Engineer: The binder, an antibody Fv, covers a patch of helices, loops and strands on a glutaredoxin-like protein from Auchenorrhyncha, where charged and aromatic side chains lie together.

The target sequence, possibly a single domain, is: MEEKPKGLPRLKLYTKDPCPLCDELKEQLAPYQDRLQIVPVDITAPENSQYRKLYRYEIPVVFLEDRFVCKHRLDVSALERRLSQLEALQ

The starting heavy and light chains are: VH: QVQLVQSGAEVKKPGASVKVSCKASGYISARSYDHWVRQAPGQRLEWMGDIEPYDGWVGYNQKFKGRVTITRDTSASTAYMELSSLRSEDTAVYYCARAHGSIILSWGQGTLVTVSS VL: DIVMTQSPLSLPVTPGEPASISCRSRQSLYSEINEDALAWYLQKPGQSPQLLIYKASNRFSGVPDRFSGSGSGTDFTLKISRVEAEDVGVYYCFQSVQLPLTFGGGTKLEIK

Modelled complex:
């Protein structure tokens, strides 16, 4: 039986500055720092133009281990459901 | 609902610039985007770009790169679109539109810009 | 750019009869975060466009229920169950799945 690599699940947060909705969602994620590796992706950066084309109107956009979780505002139920599934595999 | 009132028709010569205003009455939110769309005679609607609520980050259609400038005066509840280096093919009706994200909900009455020698 | 193709270009209809307008995109309009980001607009003669349908099938507030949208991926349809005289105009599909945002070429609905 092969175990998954140790480490916190990766949460990608597609965001920019300024962005009031992004700031609110970042605050709601603060309690998860022991359970998630939070990886912000700035869609205004030149190297991220592919994400800007897709997410301009939707930020903040949240993926957990490359699967979509929520957009605009944090969906705590969806996050907890997905995170609990990942944590059970550890 | 948001009402959008645009500035009046304009006649311009090739090489000139035009600046169209769009005054909004109504509520703005963190997802209220002001879009600009044009329609040349007998042609389809063509998206030119938009400006995000509050902070003015603009998305441009690359077709107009370097020629279009979109701005907002928040205190006047007015958005602006300026198109420079006008050509005869820029003759069109120019619309402003208010969206929730990318879903355009309300349109201004349109501004005819005629470019002729 | 996502090319949007509509058919027919012109659609004469007898009042009271159904009408159907097709829109095809050259790329899928499905997005994991937005589903099918496809809208339908009507531009009545001498007027600005107005929203009818968003996200392929959601009727906008105040739009009569004789208007319905369907489809997914690359093929979308707007249906009018019983055409009325005030339905004349040009119908445009519109994708908002990725920049630049693009419209279809339009379908002109006329009363014959």
């Amino acid at each position: 039986m092969e175990e998954k690599p140790k480490g916190l699940p990766r949460l990608k947060l597609y965001t920019k500055d300024p962005c009031p909705l992004c700031d609110e969602l970042k605050e709601q994620l603060a309690p998860y720092q022991d359970r998630l590796q939070i990886v912000p992706v700035d869609i205004t950066a030149p190297e991220n133009s592919q994400y800007r084309k897709l997410y301009r109107y939707e930020i903040p956009v949240v993926f957990l281990e490359d699967r979509f979780v929520c957009k605009h505002r944090l969906d705590v139920s969806a996050l907890e459901r997905r995170l609990s599934q990942l944590e059970a595999l550890q | 609902q948001v009402q959008l009132v645009q500035s009046g028709a304009e006649v311009k010569k090739p090489g000139a610039s035009v600046k169209v205003s769009c005054k909004a009455s109504g509520y703005i939110s963190a997802r209220s985007y002001d879009h600009w769309v044009r329609q040349a005679p007998g042609q389809r609607l063509e998206w030119m770009g938009d400006i995000e609520p509050y902070d003015g980050w603009v998305g441009y259609n690359q077709k107009f790169k370097g020629r279009v400038t979109i701005t907002r005066d928040t205190s006047a509840s007015t958005a602006y679109m300026e198109l420079s280096s006008l050509r005869s093919e820029d003759t069109a009706v120019y619309y402003c539109a208010r969206a929730h994200g990318s879903i355009i909900l309300s349109w201004g009455q349109g501004t005819l810009v005629t470019v002729s020698s | 750019d996502i090319v949007m193709t509509q058919s027919p270009l012109s659609l004469p209809v007898t009042p009271g009869e159904p009408a159907s307008i097709s829109c095809r995109s050259r790329q899928s309009l499905y997005s994991e975060i937005n589903e099918d980001a496809l809208a339908w607009y009507l531009q009545k003669p001498g007027q600005s466009p107005q929203l009818l349908i968003y996200k392929a099938s959601n009727r906008f507030s105040g739009v009569p229920d004789r208007f319905s949208g369907s489809g997914s991926g690359t093929d979308f349809t707007l249906k009018i169950s019983r055409v009325e005289a005030e339905d004349v105009g040009v119908y445009y599909c519109f994708q908002s799945v990725q920049l630049p945002l693009t419209f279809g070429g339009g379908t002109k609905l006329e009363i014959k």

How do they meet?

Analyst: Every structure and outcome here is a computational prediction, with nothing measured in an assay. Numbering runs sequentially along each chain. The heavy chain lies over the target loop carrying Arg56 and Tyr57 and reaches toward target Lys16, Pro18 and Leu21. The light chain also meets that loop, along with target Lys53, Tyr55, and strand residues Val61, Phe63, Phe68 and Lys71.

Engineer: What does heavy-chain Val58Thr do in CDR-H2?

Analyst: Predicted binding is improved, and this design becomes the parent. Threonine keeps valine's branched shape but swaps a methyl for a hydroxyl. Both only graze target Arg56, so the contacts don't explain the gain.

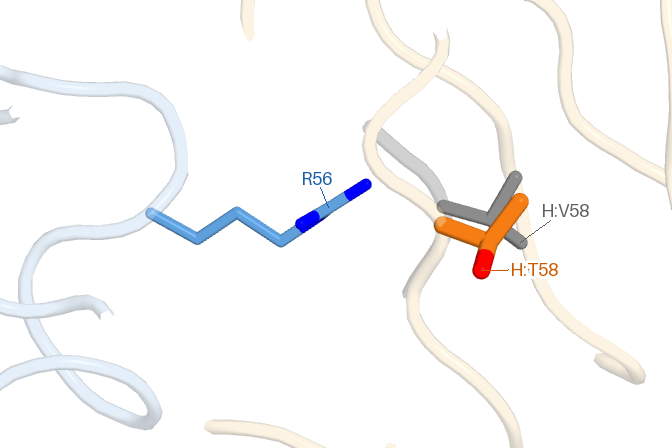
Heavy-chain Val58Thr near target Arg56, with the old side chain gray, the new one orange and target residues blue. In every panel, a dashed line is a polar contact in that particular model; the text follows the consensus of the predictions, so the two can differ.

Engineer: And next door, heavy-chain Gly59Pro?

Analyst: The modelled interaction gets much weaker, so glycine stays. Proline presses against target Arg56, which glycine only brushes, and heavy-chain Glu52 gains a salt bridge to that arginine. However, heavy-chain Trp57 loses its packing against target Lys16, Ile43 and Thr44. The rigid ring may distort the loop and displace the tryptophan, costing more than the new contacts repay.

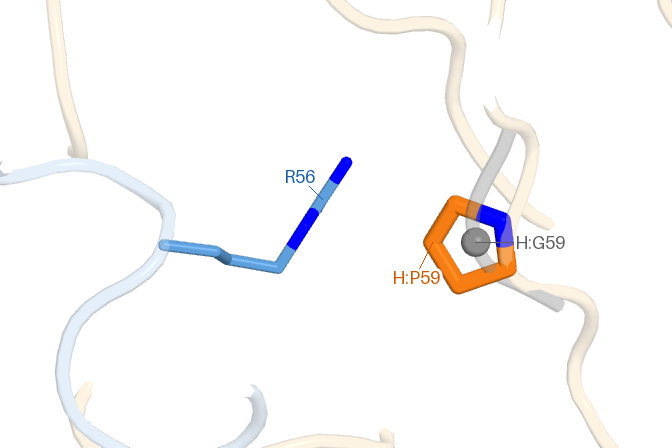
Heavy-chain Gly59Pro beside target Arg56.

Engineer: How does heavy-chain Asp50Asn fare, also in CDR-H2?

Analyst: It is predicted to be very harmful and is dropped. Aspartate forms a salt bridge with target Arg56 and both hydrogen-bonds to and packs against target Tyr57. With asparagine, the binder cannot be placed with confidence. Since the two are nearly the same size, the negative charge is probably what matters.

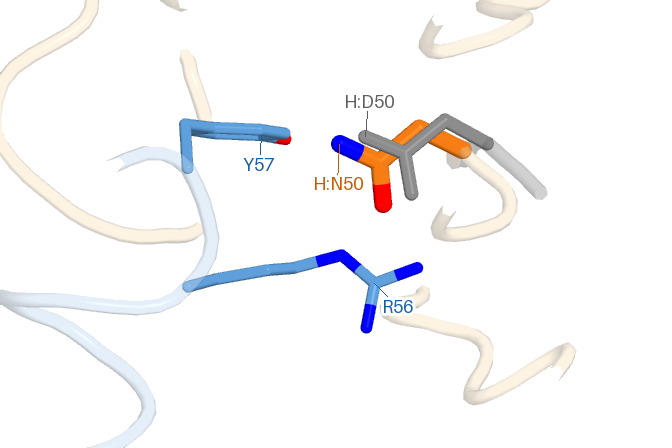
Heavy-chain Asp50Asn laid onto the parent's pose, with target Arg56 and Tyr57.

Engineer: What about light-chain Ile33Thr in CDR-L1?

Analyst: Predicted binding is essentially unchanged, and the parent stands. Isoleucine nestles among target Tyr55, Glu58, Val61, Phe63 and Phe68. The smaller, more polar threonine gives up Glu58 and Val61 but keeps the aromatics and the backbone hydrogen bond to target Lys71. Heavy-chain Arg31 also loses its salt bridge to target Glu58, at no evident cost.

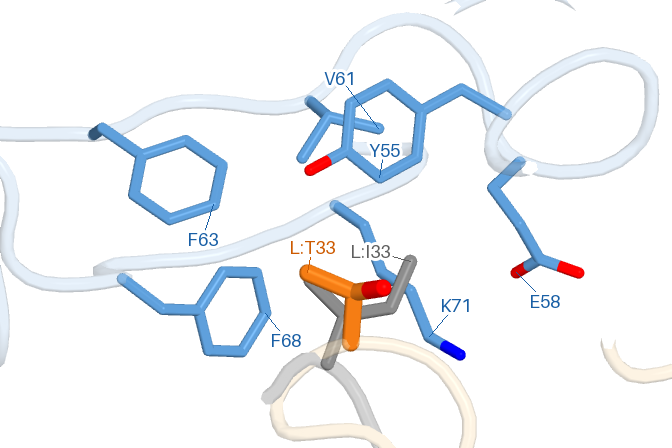
Light-chain Ile33Thr among target Tyr55, Glu58, Val61, Phe63, Phe68 and Lys71.

Engineer: What happens with heavy-chain Glu52Leu in CDR-H2?

Analyst: The modelled interaction gets stronger, and this becomes the parent, with Val58Thr retained. Glutamate's salt bridge to target Lys16 disappears, and leucine only skims Lys16 and Arg56. Light-chain Asn34 gains packing against target Glu58, while heavy-chain Ala30 leaves target Leu21. In this design heavy-chain Asp55 pairs with Lys16, so the glutamate may have been a dispensable charge that was costly to strip of water.

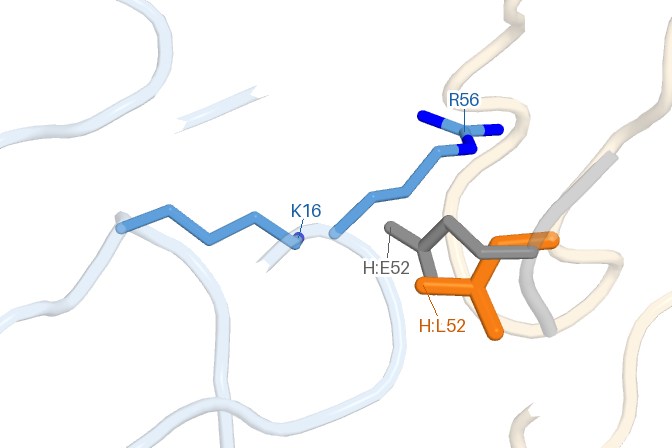
Heavy-chain Glu52Leu near target Lys16 and Arg56.

Engineer: How about heavy-chain Gly101Arg in CDR-H3?

Analyst: It is predicted to be harmless, but offers no gain and is not kept. Glycine hardly reaches target Tyr57. Arginine packs against Tyr57 and His72 and hydrogen-bonds to the Tyr57 backbone and to His72. Meanwhile heavy-chain Arg31 loses those same hydrogen bonds and its His72 packing, so one arginine seems merely to replace the other.

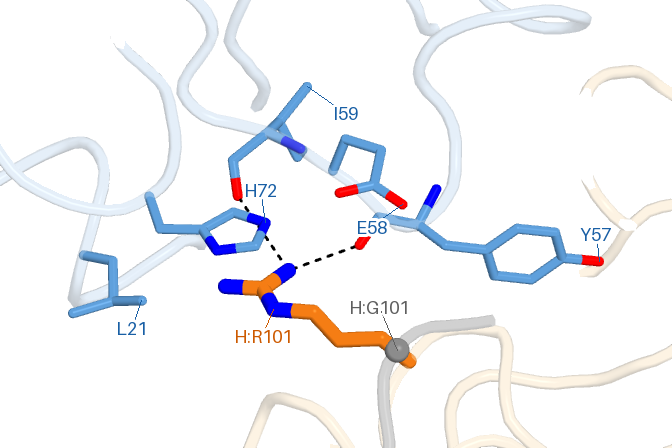
Heavy-chain Gly101Arg with target Leu21, Tyr57, Glu58, Ile59 and His72.

Engineer: Back in CDR-H2, what of heavy-chain Pro53Val?

Analyst: Predicted binding stays about level, and proline remains. Neither residue makes lasting contact with the target, and the loop apparently manages without proline's rigidity.

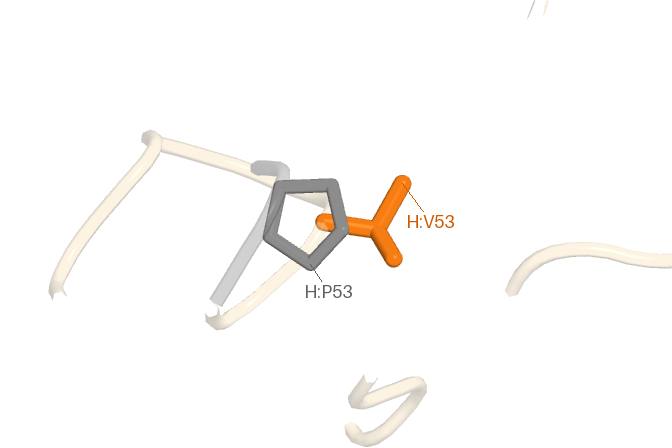
Heavy-chain Pro53Val, with no target residue close enough to be drawn.

Engineer: What does light-chain Val97Tyr do in CDR-L3?

Analyst: The modelled interaction is about as strong as before, so the parent keeps valine. Valine sits at the fringe of target Lys53 and Leu54, whereas the larger tyrosine packs against Leu54. Light-chain Asn34 loses its hydrogen bonds to target Glu58 and Lys71, which may cancel any benefit.

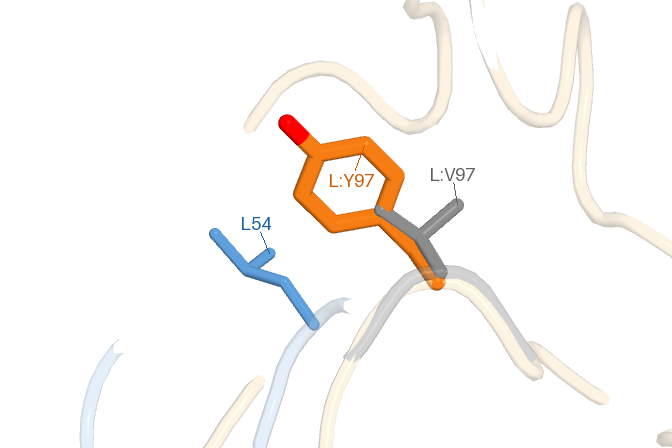
Light-chain Val97Tyr beside target Leu54.

Engineer: And light-chain Glu32Pro in CDR-L1?

Analyst: This substitution is predicted to be harmless, though it isn't adopted. Glutamate rests against target Phe68 and hydrogen-bonds to its backbone, while proline makes only glancing contact. Elsewhere, the backbone of heavy-chain Thr58 gains a hydrogen bond to target Arg56. Either that compensates or the glutamate contributes little.

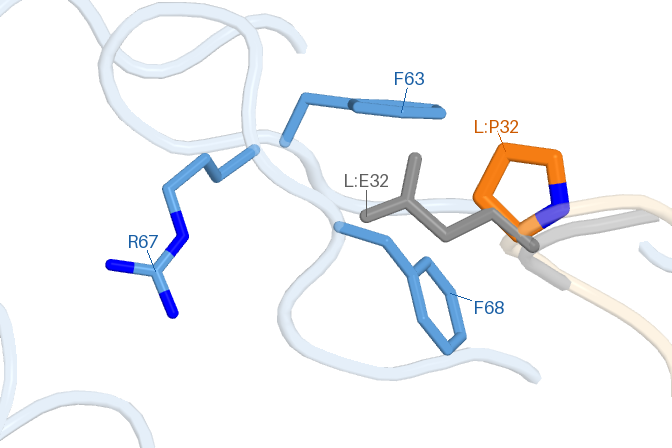
Light-chain Glu32Pro near target Phe63, Arg67 and Phe68.

Engineer: What comes of heavy-chain Asp50Thr?

Analyst: Predicted binding is sharply reduced, and aspartate stays. The binder adopts a different pose, in which threonine just brushes target Leu54 and the links from this position to target Arg56 and Tyr57 are gone. Like asparagine, threonine can hydrogen-bond but has no charge, which supports the inference that the carboxylate anchors the pose.

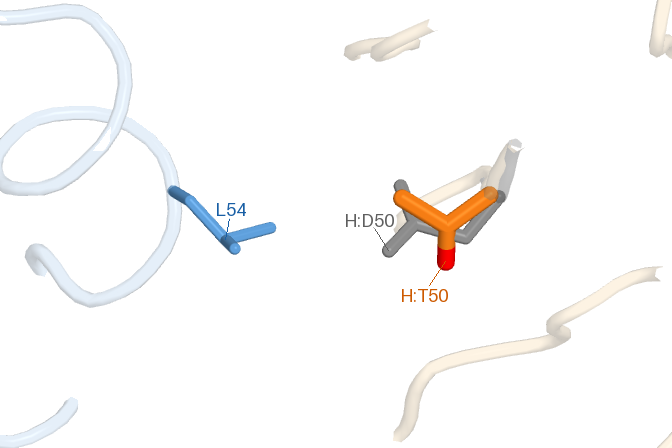
Heavy-chain Asp50Thr near target Leu54, with the parent laid onto the new pose.

Engineer: How does heavy-chain Ala30Met do in CDR-H1?

Analyst: Predicted binding is practically unchanged, and alanine is retained. Alanine lies against target Pro20, and the longer methionine reaches Leu21 as well. Extra nonpolar contact at this edge seems to be worth little.

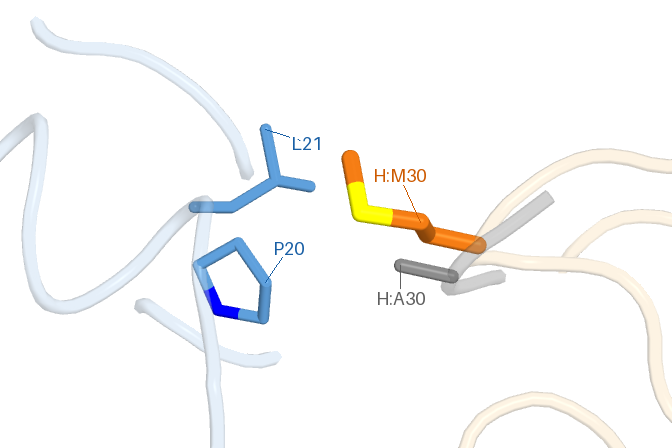
Heavy-chain Ala30Met beside target Pro20 and Leu21.

Engineer: In the same loop, what about heavy-chain Tyr33Val?

Analyst: It is predicted to be harmless, with no advantage to carry forward. Tyrosine packs against target Arg56 and Tyr57 and hydrogen-bonds to the Arg56 backbone. Valine keeps only the Tyr57 packing, which may be all this position needs to supply.

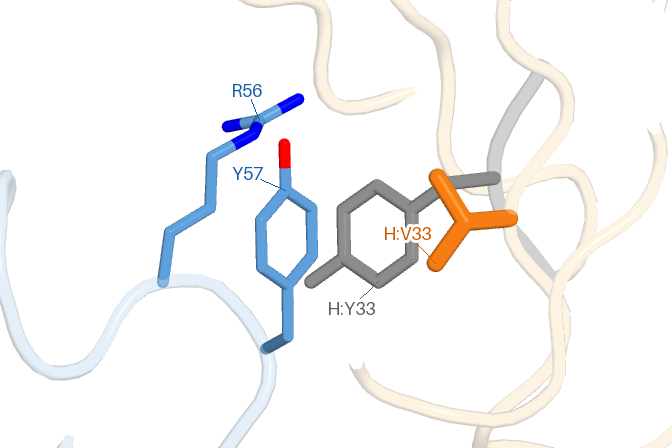
Heavy-chain Tyr33Val with target Arg56 and Tyr57.

Engineer: What is the effect of light-chain Glu32Leu?

Analyst: The modelled interaction holds roughly steady, and the parent stands. Leucine gives up glutamate's packing and hydrogen bond at target Phe68, only grazing it and Phe63. Together with the proline design, this suggests that the glutamate's contacts are dispensable.

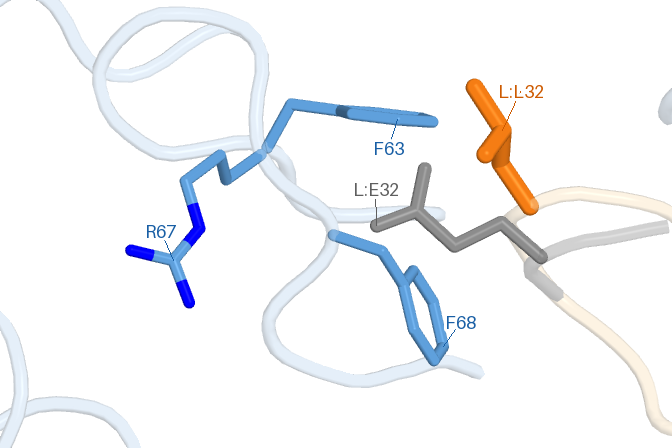
Light-chain Glu32Leu near target Phe63, Arg67 and Phe68.

Engineer: And heavy-chain Tyr33Phe?

Analyst: Predicted binding is again about unchanged, so tyrosine remains. The ring still packs against target Arg56 and Tyr57, but without the hydroxyl, the hydrogen bond to the Arg56 backbone goes. As with valine, that bond appears to count for little.

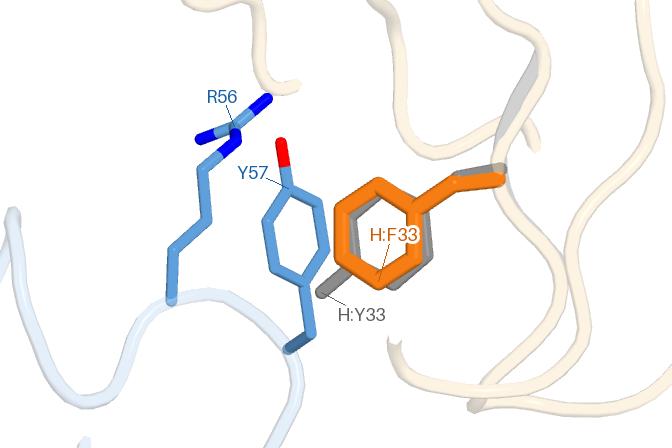
Heavy-chain Tyr33Phe with target Arg56 and Tyr57.

Engineer: What does heavy-chain Tyr54His do in CDR-H2?

Analyst: It is predicted to be harmless but no improvement, and is left out. Tyrosine lies across target Pro18 and Pro20, while the smaller histidine covers only Pro20. Aromatic rings stack well on proline, yet partial cover seems sufficient here.

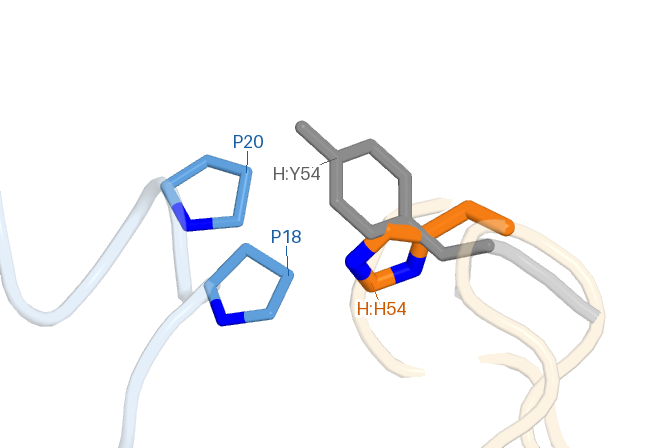
Heavy-chain Tyr54His beside target Pro18 and Pro20.

Engineer: How about light-chain Ile33Val?

Analyst: The modelled interaction hardly shifts, and isoleucine stays. Valine, one carbon smaller, keeps all of isoleucine's packing partners and the backbone hydrogen bond to target Lys71, although light-chain Asn34 loses its own bond to Lys71. Given the threonine design too, a smaller branched side chain seems enough for this aromatic patch.

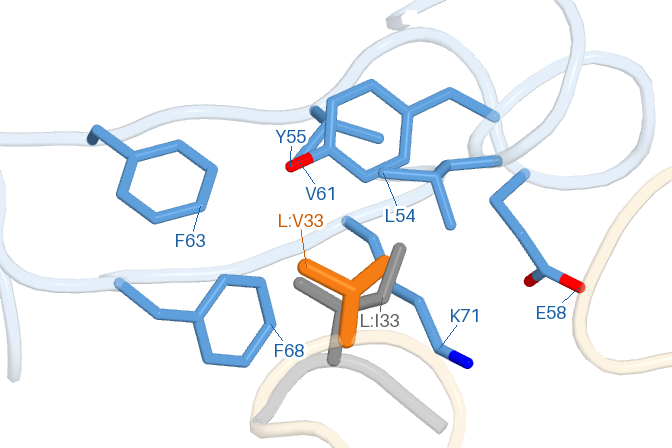
Light-chain Ile33Val among target Leu54, Tyr55, Glu58, Val61, Phe63, Phe68 and Lys71.

Engineer: Which design comes out best overall?

Analyst: The one carrying heavy-chain Val58Thr + Glu52Leu. Its predicted binding is greatly improved over the start, and its interface is modelled with confidence.

Its sequences are: VH: QVQLVQSGAEVKKPGASVKVSCKASGYISARSYDHWVRQAPGQRLEWMGDILPYDGWTGYNQKFKGRVTITRDTSASTAYMELSSLRSEDTAVYYCARAHGSIILSWGQGTLVTVSS VL: DIVMTQSPLSLPVTPGEPASISCRSRQSLYSEINEDALAWYLQKPGQSPQLLIYKASNRFSGVPDRFSGSGSGTDFTLKISRVEAEDVGVYYCFQSVQLPLTFGGGTKLEIK

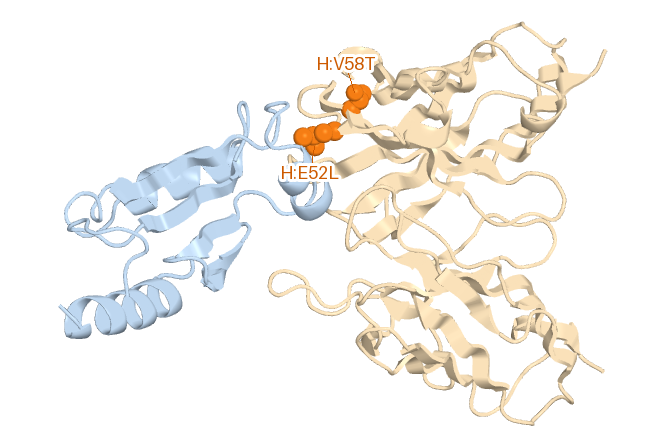
The whole final complex, with the target pale blue, the binder pale orange and the side chains that differ from the start as orange spheres.

Engineer: So what does this target want from a binder?

Analyst: The predictions favor a binder built around target Arg56 and Tyr57, above all with aspartate at heavy-chain 50 to engage both. Heavy-chain Trp57 spreads over target Lys16, Ile43, Thr44, Arg52 and Arg56, while heavy-chain His35 and Ser102 and light-chain Leu99 and Leu101 surround Tyr57. None of those is substituted, so their importance is inferred from contacts. Heavy-chain Arg31 provides hydrogen bonds to the target's Tyr57 backbone and His72, and a second arginine there adds nothing evident.

At heavy-chain 52 the predictions favor leucine over glutamate, and at 58 threonine over valine. Heavy-chain 33 accepts an aromatic or valine against target Tyr57, and light-chain 33 accepts isoleucine, valine or threonine against target Tyr55, Phe63 and Phe68. Heavy-chain 30, 53 and 54 and light-chain 32 and 97 tolerate the substitutions tried without gaining from them. The changes to avoid are removing the charge at heavy-chain 50 and replacing the glycine at heavy-chain 59 with proline, and any new contact has to be weighed against those it displaces.